Side-chain swaps in an antibody Fv against L-dopachrome isomerase

Our target was L-dopachrome isomerase from Alphaproteobacteria: MPYLTVYTNVEAEDMTRLSELAAELTAKVLHKPVSYVVTNFIYNEAMAFGGKAQNKGALVELKSIGLGDKDKFVAEITAFLSEKLQISNTQNIAIALTDAPAPYTACAGRTFG

This was the starting Fv, with each chain numbered sequentially: VH: QVQLVQSGAEVKKPGSSVKVSCKSSGGSIDKYAVSWVRQAPGQGLDWMGGIMHMLGYTAYAQKFQGRVTISADIFSNTAYMELNSLTSEDTAVYFCAREGDLAPPVPLAVWGQGTTVTVSS VL: QSALTQPPAVSGTPGQRVTISCSGSDSIDGDILFNWYQQFPGTAPKLLIYSNNKRPSVVPDRFSGSKSGTSASLAISGLQSEDEAEYYCAAFDYLKNVWVFGGGTQLTVL

Co-folded model of the target and the binder:
Amino acid sequence: MPYLTVYTNVEAEDMTRLSELAAELTAKVLHKPVSYVVTNFIYNEAMAFGGKAQNKGALVELKSIGLGDKDKFVAEITAFLSEKLQISNTQNIAIALTDAPAPYTACAGRTFG
Amino acid sequence: QVQLVQSGAEVKKPGSSVKVSCKSSGGSIDKYAVSWVRQAPGQGLDWMGGIMHMLGYTAYAQKFQGRVTISADIFSNTAYMELNSLTSEDTAVYFCAREGDLAPPVPLAVWGQGTTVTVSS
Amino acid sequence: QSALTQPPAVSGTPGQRVTISCSGSDSIDGDILFNWYQQFPGTAPKLLIYSNNKRPSVVPDRFSGSKSGTSASLAISGLQSEDEAEYYCAAFDYLKNVWVFGGGTQLTVL
């Protein structure tokens, strides 16, 4: 189960649509059914990048049982957010990846391990 | 170590239904995707559908939508495929297949032995 | 008709290298991953290659896979008489959650 969270101080027109598009991108790169992907886009004005709140950016967290081609995911999510959120300085798109063990990943009230 | 053992061969009349079972030993069927694939005599592999029981997800190939029901019983560790309104074109060997235990899991990696279903009058 | 097209037959001689192609139709995503399966008559398919080019440890290293765009290729080097079988490519549609199989290729070892 891939779990993707995107925090951003960019106020997008349709965050719900972005969450769906990001789920498709995550499914494509991880080669998992899109129905397995949980995405969460969060607007938060109280974010700083390079220590400055006026800098527009995003913080991305992906937890998944297996990360696939992690470098491809990083490149594709960065390009996606740069385009959709109009973040030209990709230094302000920070990504944390976690290869989660199945016993510590859960859905439907049960672990995968 | 995971083994899938399917129910025995069946002979059915047109218009009837068949329910094929796929029992897993040495591993769970509810935490992995289980697919059903059929093969008519002299033909290729034809994916029918699959289930991820833990998440409550099922998927069916469009050509079987409405005629096939895929389910699982976690108590007996058994997956089922039921095909209704049988015709002679449904004569085939029916396979179940589960994701393997590789990291990450590999789809359609572990296969049952197949169940021959013959539809004739 | 399958979205994945394979030649119906390929032949080779012992020791030769043969390839089996798998061509995706316009509906196949260029980022999709391919699996390959070997099937002997009267038996279940066996996974040979997953994720385009990865091989389970039980599969000999003379089997290899590659991908170019929407097309995939299975290569068998050092061909042996025991390799005479049917070979299938398969791809997963992660948006529709469905598997697609190619039509199969009969390999004959002469």
């Amino acid at each position: 189960m891939p779990y993707l969270t995107v925090y951003t101080n960019v106020e997008a027109e349709d965050m719900t649509r972005l969450s769906e598009l990001a789920a498709e991108l995550t499914a494509k790169v991880l080669h998992k059914p899109v129905s397995y992907v949980v995405t969460n886009f969060i607007y938060n004005e109280a974010m700083a990048f390079g220590g400055k709140a006026q800098n527009k950016g995003a913080l991305v967290e992906l937890k998944s049982i297996g990360l696939g081609d992690k470098d491809k995911f990083v490149a594709e999510i960065t390009a996606f957010l740069s385009e959709k959120l109009q973040i030209s300085n990709t230094q302000n798109i920070a990504i944390a990846l976690t290869d989660a063990p199945a016993p510590y990943t859960a859905c439907a009230g049960r672990t995968f391990g | 170590q995971v083994q899938l053992v399917q129910s025995g061969a069946e002979v059915k009349k047109p218009g009837s239904s068949v329910k094929v079972s796929c029992k897993s030993s040495g591993g769970s069927i509810d935490k992995y995707a289980v697919s059903w694939v059929r093969q008519a005599p002299g033909q290729g592999l034809d994916w029918m559908g699959g289930i991820m029981h833990m998440l409550g997800y099922t998927a069916y190939a469009q050509k079987f939508q409405g005629r096939v029901t895929i389910s699982a019983d976690i108590f007996s560790n058994t997956a089922y495929m039921e095909l209704n309104s049988l015709t002679s074109e449904d004569t085939a060997v029916y396979f179940c297949a589960r994701e393997g235990d590789l990291a990450p899991p590999v789809p359609l990696a572990v296969w049952g032995q197949g169940t021959t279903v013959t539809v004739s009058s | 008709q399958s979205a994945l097209t394979q030649p119906p037959a390929v032949s080779g001689t012992p020791g030769q290298r043969v390839t089996i192609s798998c061509s995706g139709s316009d509906s196949i995503d260029g980022d999709i991953l391919f699996n390959w399966y070997q099937q002997f008559p009267g038996t279940a398919p066996k996974l040979l290659i997953y994720s385009n080019n990865k091989r389970p440890s039980v599969v000999p290293d003379r089997f290899s896979g590659s991908k170019s765009g929407t097309s995939a290729s299975l290569a068998i080097s050092g061909l042996q008489s025991e390799d005479e079988a049917e070979y299938y490519c398969a791809a997963f549609d992660y948006l529709k959650n469905v598997w697609v199989f190619g039509g199969g290729t009969q390999l004959t070892v002469l």

Every structure and outcome here was computed, by comparing predicted complexes, and nothing was measured.

The first mutant swapped D to S at heavy position 101, and predicted binding improved over the start. Neither side chain kept a steady hold on the target from this spot in CDR-H3. Nearby, heavy A103 settled against target I65, while light N97 lost its hydrogen bond to target S35. The benefit was probably indirect, perhaps through the shape of the loop. This mutant became the incumbent, the design to beat.

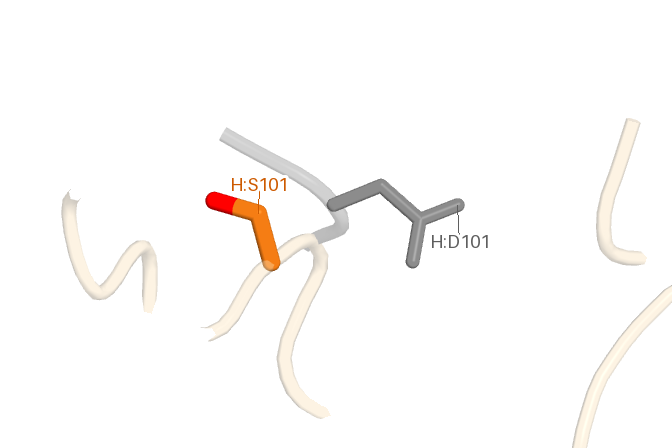
Here is D to S at heavy 101, old side chain gray and new orange, with no target residue, otherwise blue, near enough to draw. Throughout, dashed lines are the polar contacts of just the one model drawn; only those that persist from model to model count as bonds in the text.

With H to T at heavy position 53, the next mutant was expected to bind more weakly than the incumbent. This CDR-H2 residue had no lasting target contact in either form, yet heavy M52 came off target F112 and heavy L55 came off target Y36. The histidine may have helped position those neighbours, and it stayed.

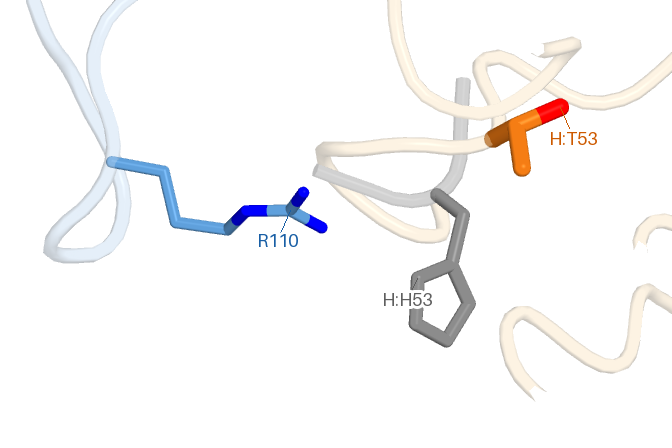
H to T at heavy 53 appears with target R110.

When L to N at light position 33 and Y to Q at light position 94 went in together, predicted affinity held. In CDR-L1, asparagine lay against target H31 as leucine had. In CDR-L3, glutamine kept tyrosine's contact with target A27 and its backbone bond to V34, traded target K28 for H31 and K32, and hydrogen-bonded to H31. Neither swap was kept.

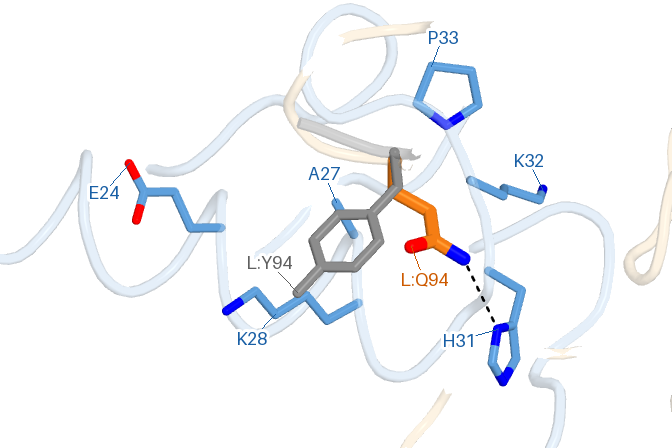
Y to Q at light 94 is shown among target E24, A27, K28, H31, K32 and P33.

Swapping N to E at light position 97 was predicted to benefit binding. The asparagine, in CDR-L3, had only rested on target P33. Glutamate kept that contact and hydrogen-bonded to target S35 and to the backbone of V34 and S35. A carboxylate accepts hydrogen bonds well from backbone amides and hydroxyls, and the longer side chain plausibly brought it within reach. This became the incumbent.

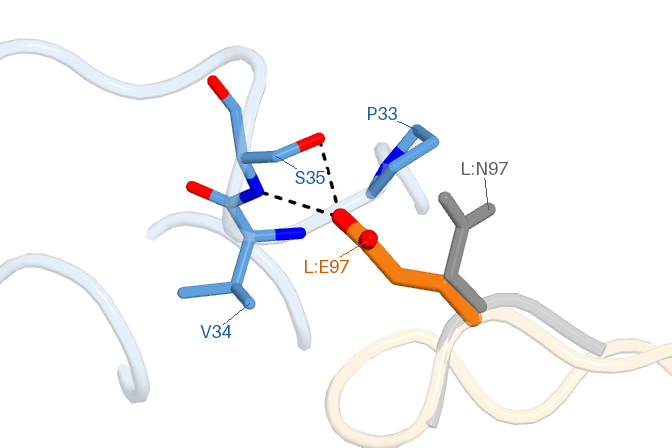
N to E at light 97 sits beside target P33, V34 and S35.

The mutant with A to M at heavy position 33 and Y to V at heavy position 57 performed better than the incumbent in the predictions. In CDR-H1, alanine had only grazed target Y36, whereas methionine reached target P33. In CDR-H2, valine stayed against target S35 but gave up tyrosine's bond to that residue's backbone and its packing on target Y36. Meanwhile heavy E99 gained a hydrogen bond to target Y36, and heavy L102 engaged target K32 and I65. Both swaps were carried forward, and I can't divide the credit.

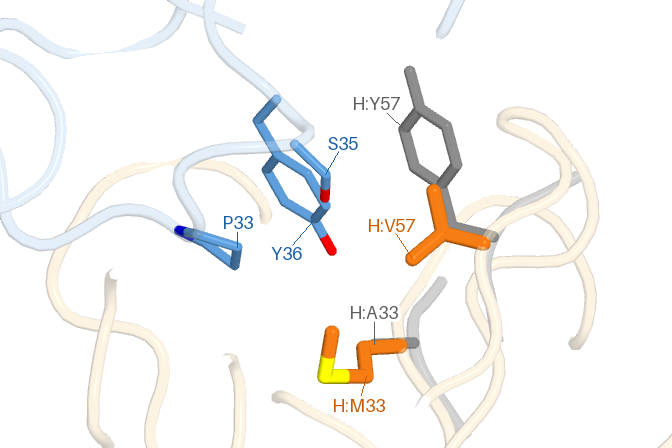
A to M at heavy 33 and Y to V at heavy 57 appear with target P33, S35 and Y36.

Carrying V to F at heavy position 57 and E to N at light position 97, the binder formed a weaker modelled interaction than the incumbent. Phenylalanine touched target S35, as valine had. Asparagine, however, only skimmed target P33, V34 and S35, and glutamate's hydrogen bonds were gone, which seemed the likelier cause. The pair was dropped.

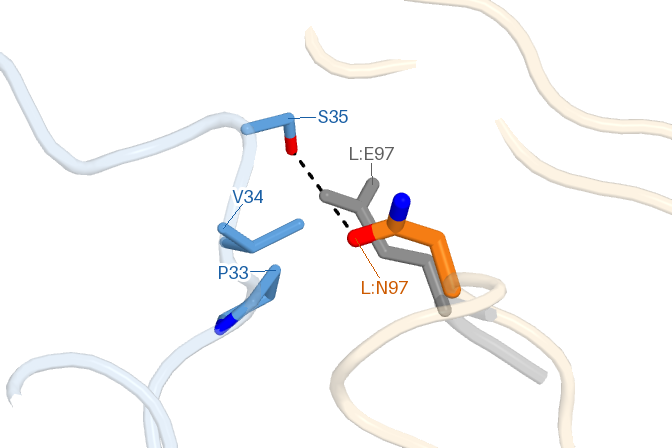
E to N at light 97 is drawn with target P33, V34 and S35.

Next came Y to N at light position 94, and predicted binding deteriorated. Asparagine preserved the packing on target A27, H31 and K32 and the backbone bond to V34, even adding a bond to the K32 backbone. Those contacts did not explain the decline, though farther off heavy P104 left target K32 and G66. Since glutamine had been tolerated in an earlier pair, asparagine may simply have been too short. Tyrosine stayed.

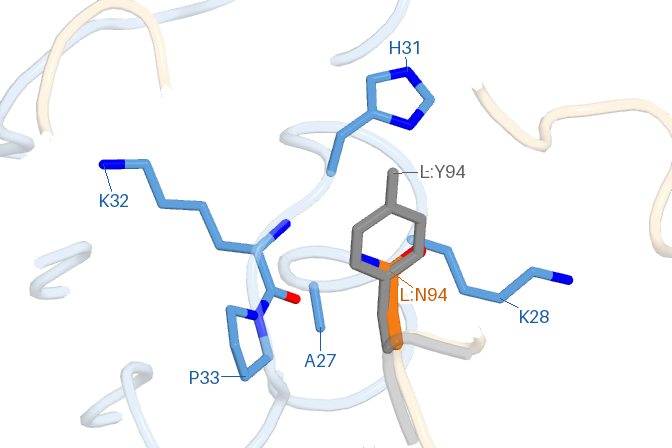
Y to N at light 94 is shown with target A27, K28, H31, K32 and P33.

A mutant with P to E at heavy position 104 and D to S at light position 29 was expected to bind on par with the incumbent. Proline's packing on target K32 and G66 disappeared, as did aspartate's salt bridge to target K28, and neither replacement found a steady partner. But heavy P105 took up target K32 and light D31 paired with target K28, so neighbours may have compensated. The incumbent stood.

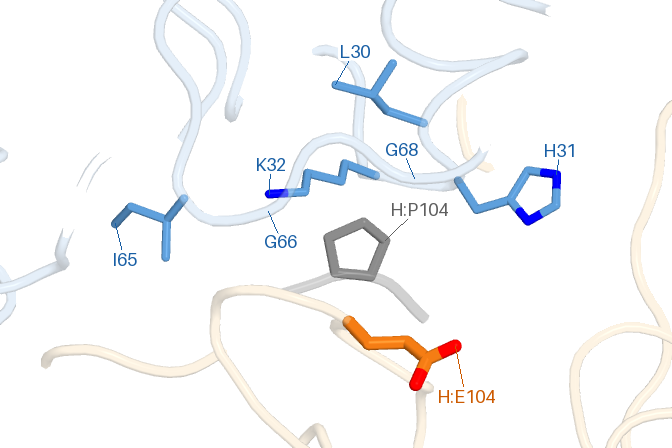
P to E at heavy 104 appears among target L30, H31, K32, I65, G66 and G68.

When L to S went in at heavy position 102, computed affinity fell. This CDR-H3 leucine had nestled against target I65 and F112 while its backbone bonded to target K32. Serine held none of these contacts, and the bond from heavy E99 to target Y36 went too. That hydrophobic patch apparently needed more than a small polar side chain, and leucine was retained.

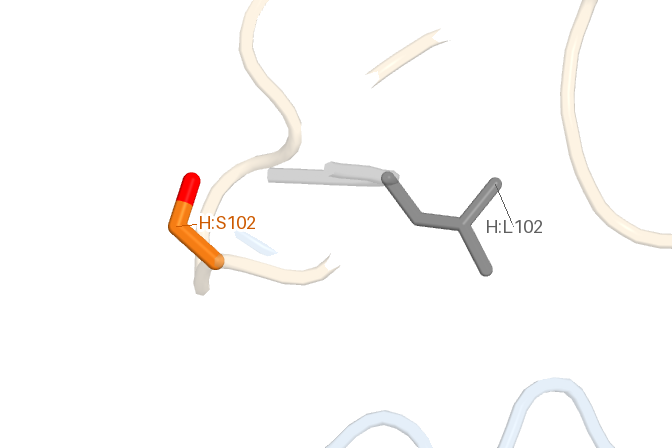
L to S at heavy 102 is shown with the old binder laid onto the new pose and no target residue close enough to draw.

On its own, E to N at light position 97 was predicted to be severely detrimental. Asparagine managed a hydrogen bond to target S35 but lost the packing and the bonds to the target backbone at V34 and S35. This isolated the value of glutamate, which stayed. The decline had been milder alongside heavy F57, for reasons the contacts left unclear.

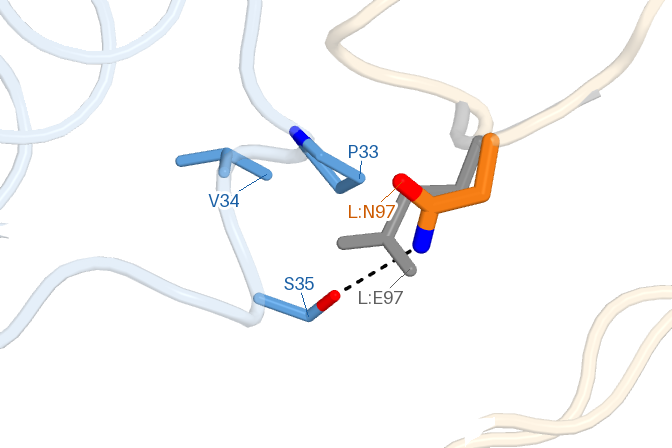
Here E to N at light 97 lies beside target P33, V34 and S35.

With P to N at heavy position 104 and P to K at heavy position 107, the binder was predicted to outperform the incumbent. Neither new residue touched the target steadily, and heavy 104 gave up target K32 and G66. Instead, heavy P105 lay against target K32 and P33, and heavy E99 against target Y36. Proline restricts the backbone, so removing one or both may have let CDR-H3 settle differently. Both swaps entered the incumbent.

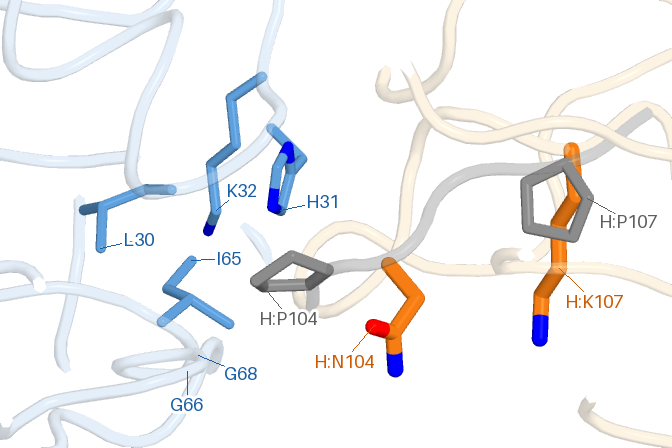
P to N at heavy 104 and P to K at heavy 107 appear with target L30, H31, K32, I65, G66 and G68.

Carrying M to R at heavy position 33 and K to F at heavy position 107, the next mutant matched the incumbent's modelled interaction. Arginine, another long side chain, kept methionine's contact with target P33 and added a hydrogen bond to target S35. Heavy 107 still had no stable contact. The extra bond brought the pair no net gain, and neither swap was adopted.

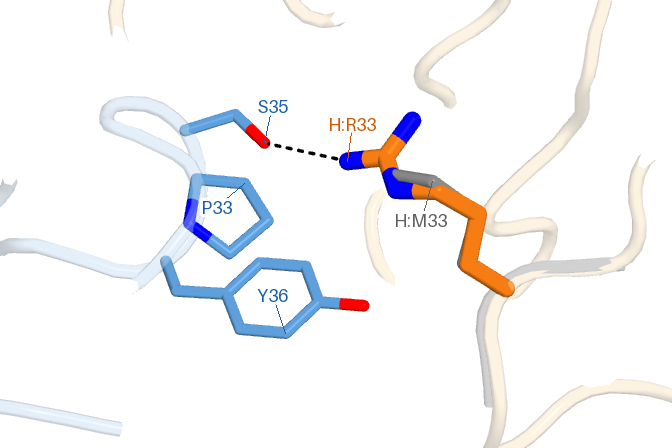
M to R at heavy 33 is drawn with target P33, S35 and Y36.

Then came E to Y at heavy position 99 with L to Y at light position 33, and predicted binding deteriorated sharply. The CDR-H3 glutamate had packed against target Y36 and hydrogen-bonded to it, whereas tyrosine scarcely brushed it. Light Y33 kept leucine's contact with target H31 and added bonds to target H31 and K72. That made the heavy swap the likelier culprit, though both were discarded.

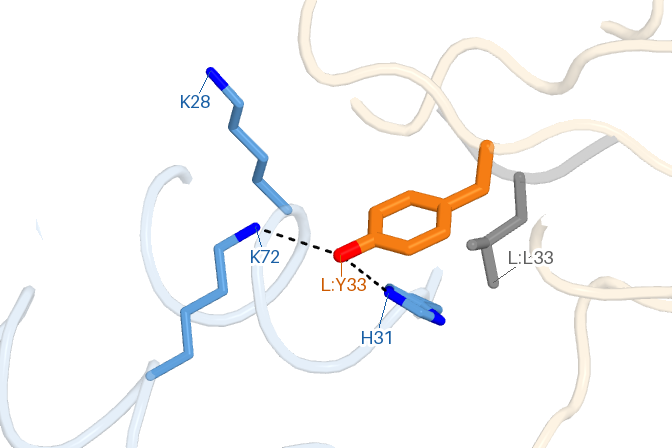
L to Y at light 33 is shown with target K28, H31 and K72.

The mutant with L to D at heavy position 102 and V to T at heavy position 106 was expected to bind more weakly than the incumbent. Aspartate kept the backbone bond to target K32 and the contact with I65, but lost target F112. Threonine bonded to the backbone of target H31, a residue valine had hardly reached. As with serine earlier, a polar residue at heavy 102 seemed a poor match, although this pair could not establish that. Neither swap was kept.

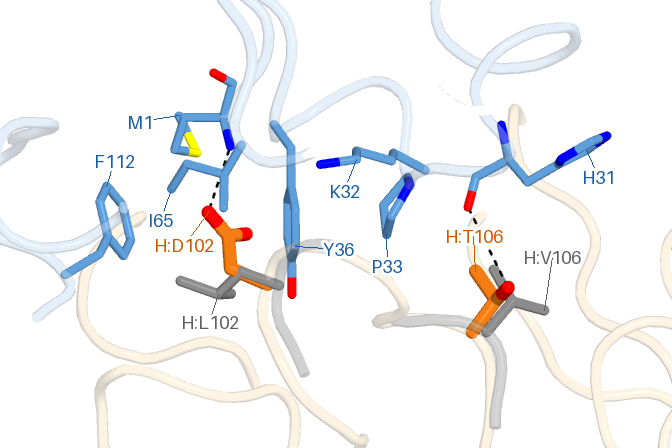
L to D at heavy 102 and V to T at heavy 106 appear with target residues including H31, K32, I65 and F112.

When E to L went in alone at heavy position 99, predicted affinity fell steeply. Leucine lost glutamate's hold on target Y36 and found no other. Heavy M33, V57 and L102 also lost contacts with target P33, S35 and K32, respectively. Together with the tyrosine mutant, this suggested that the carboxylate's hydrogen bond helped seat the surrounding loops. Glutamate stayed.

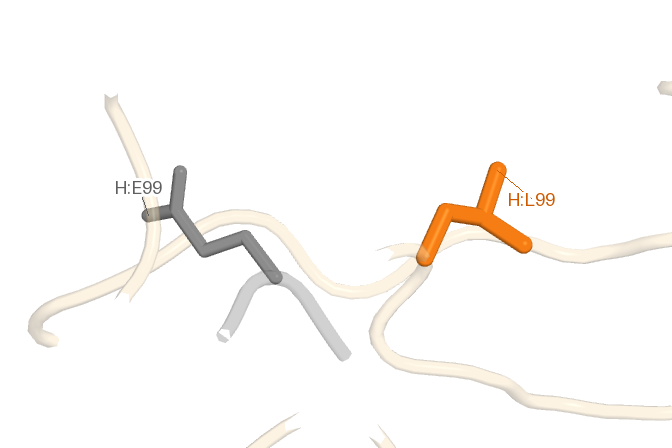
E to L at heavy 99 is shown with the old binder overlaid on the new pose and no target residue within drawing range.

Swapping V to L at heavy position 57 was predicted to be neutral for binding. Leucine leaned on target S35 just as valine had, and light E97 picked up packing with target V34. The extra carbon seemed to fit without adding much, so valine remained.

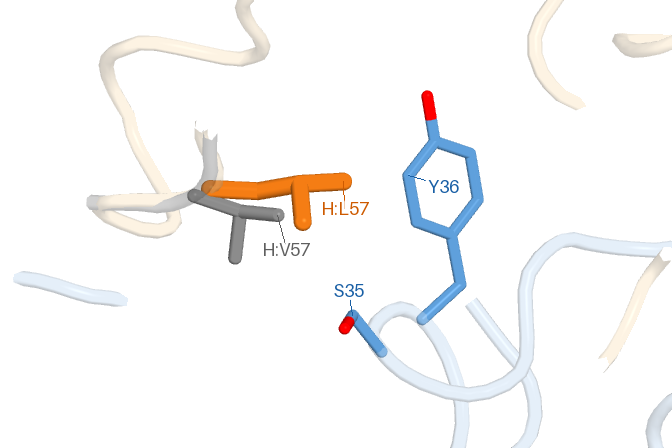
V to L at heavy 57 sits beside target S35 and Y36.

The best design overall therefore carried heavy M33, V57, S101, N104 and K107 together with light E97. It was predicted to bind far better than the start, and its interface was modelled with confidence.

This was its sequence: VH: QVQLVQSGAEVKKPGSSVKVSCKSSGGSIDKYMVSWVRQAPGQGLDWMGGIMHMLGVTAYAQKFQGRVTISADIFSNTAYMELNSLTSEDTAVYFCAREGSLANPVKLAVWGQGTTVTVSS VL: QSALTQPPAVSGTPGQRVTISCSGSDSIDGDILFNWYQQFPGTAPKLLIYSNNKRPSVVPDRFSGSKSGTSASLAISGLQSEDEAEYYCAAFDYLKEVWVFGGGTQLTVL

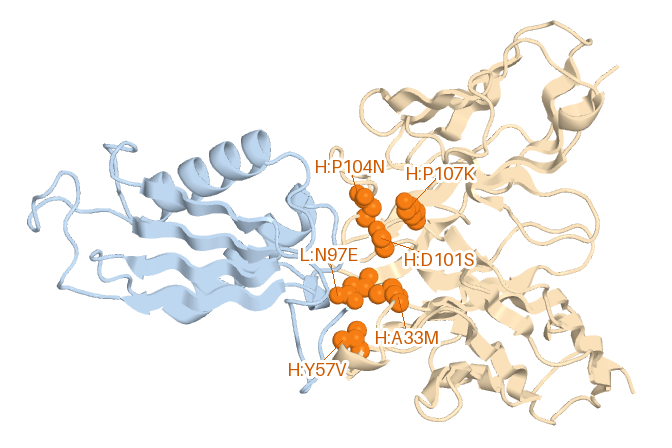
The whole final complex has the target in pale blue, the binder in pale orange, and side chains that differ from the start as orange spheres.

So what did this target want from a binder? Above all, the predictions favored two glutamates addressing the target stretch from P33 to Y36. Light E97 bonded to target S35 and the backbone there, and heavy E99 bonded to target Y36. They also favored a hydrophobic leucine at heavy 102 against target I65 and F112, and tyrosine over asparagine at light 94, along target A27 to K32.

Less certainly, because the swaps came in pairs, they favored a long side chain at heavy 33 reaching target P33, a modest aliphatic one at heavy 57, and replacing the prolines at heavy 104 and 107. Even without steady contacts, serine beat aspartate at heavy 101, and histidine beat threonine at heavy 53. What the predictions argued against was a small polar residue at heavy 102 and, most strongly, giving up either glutamate.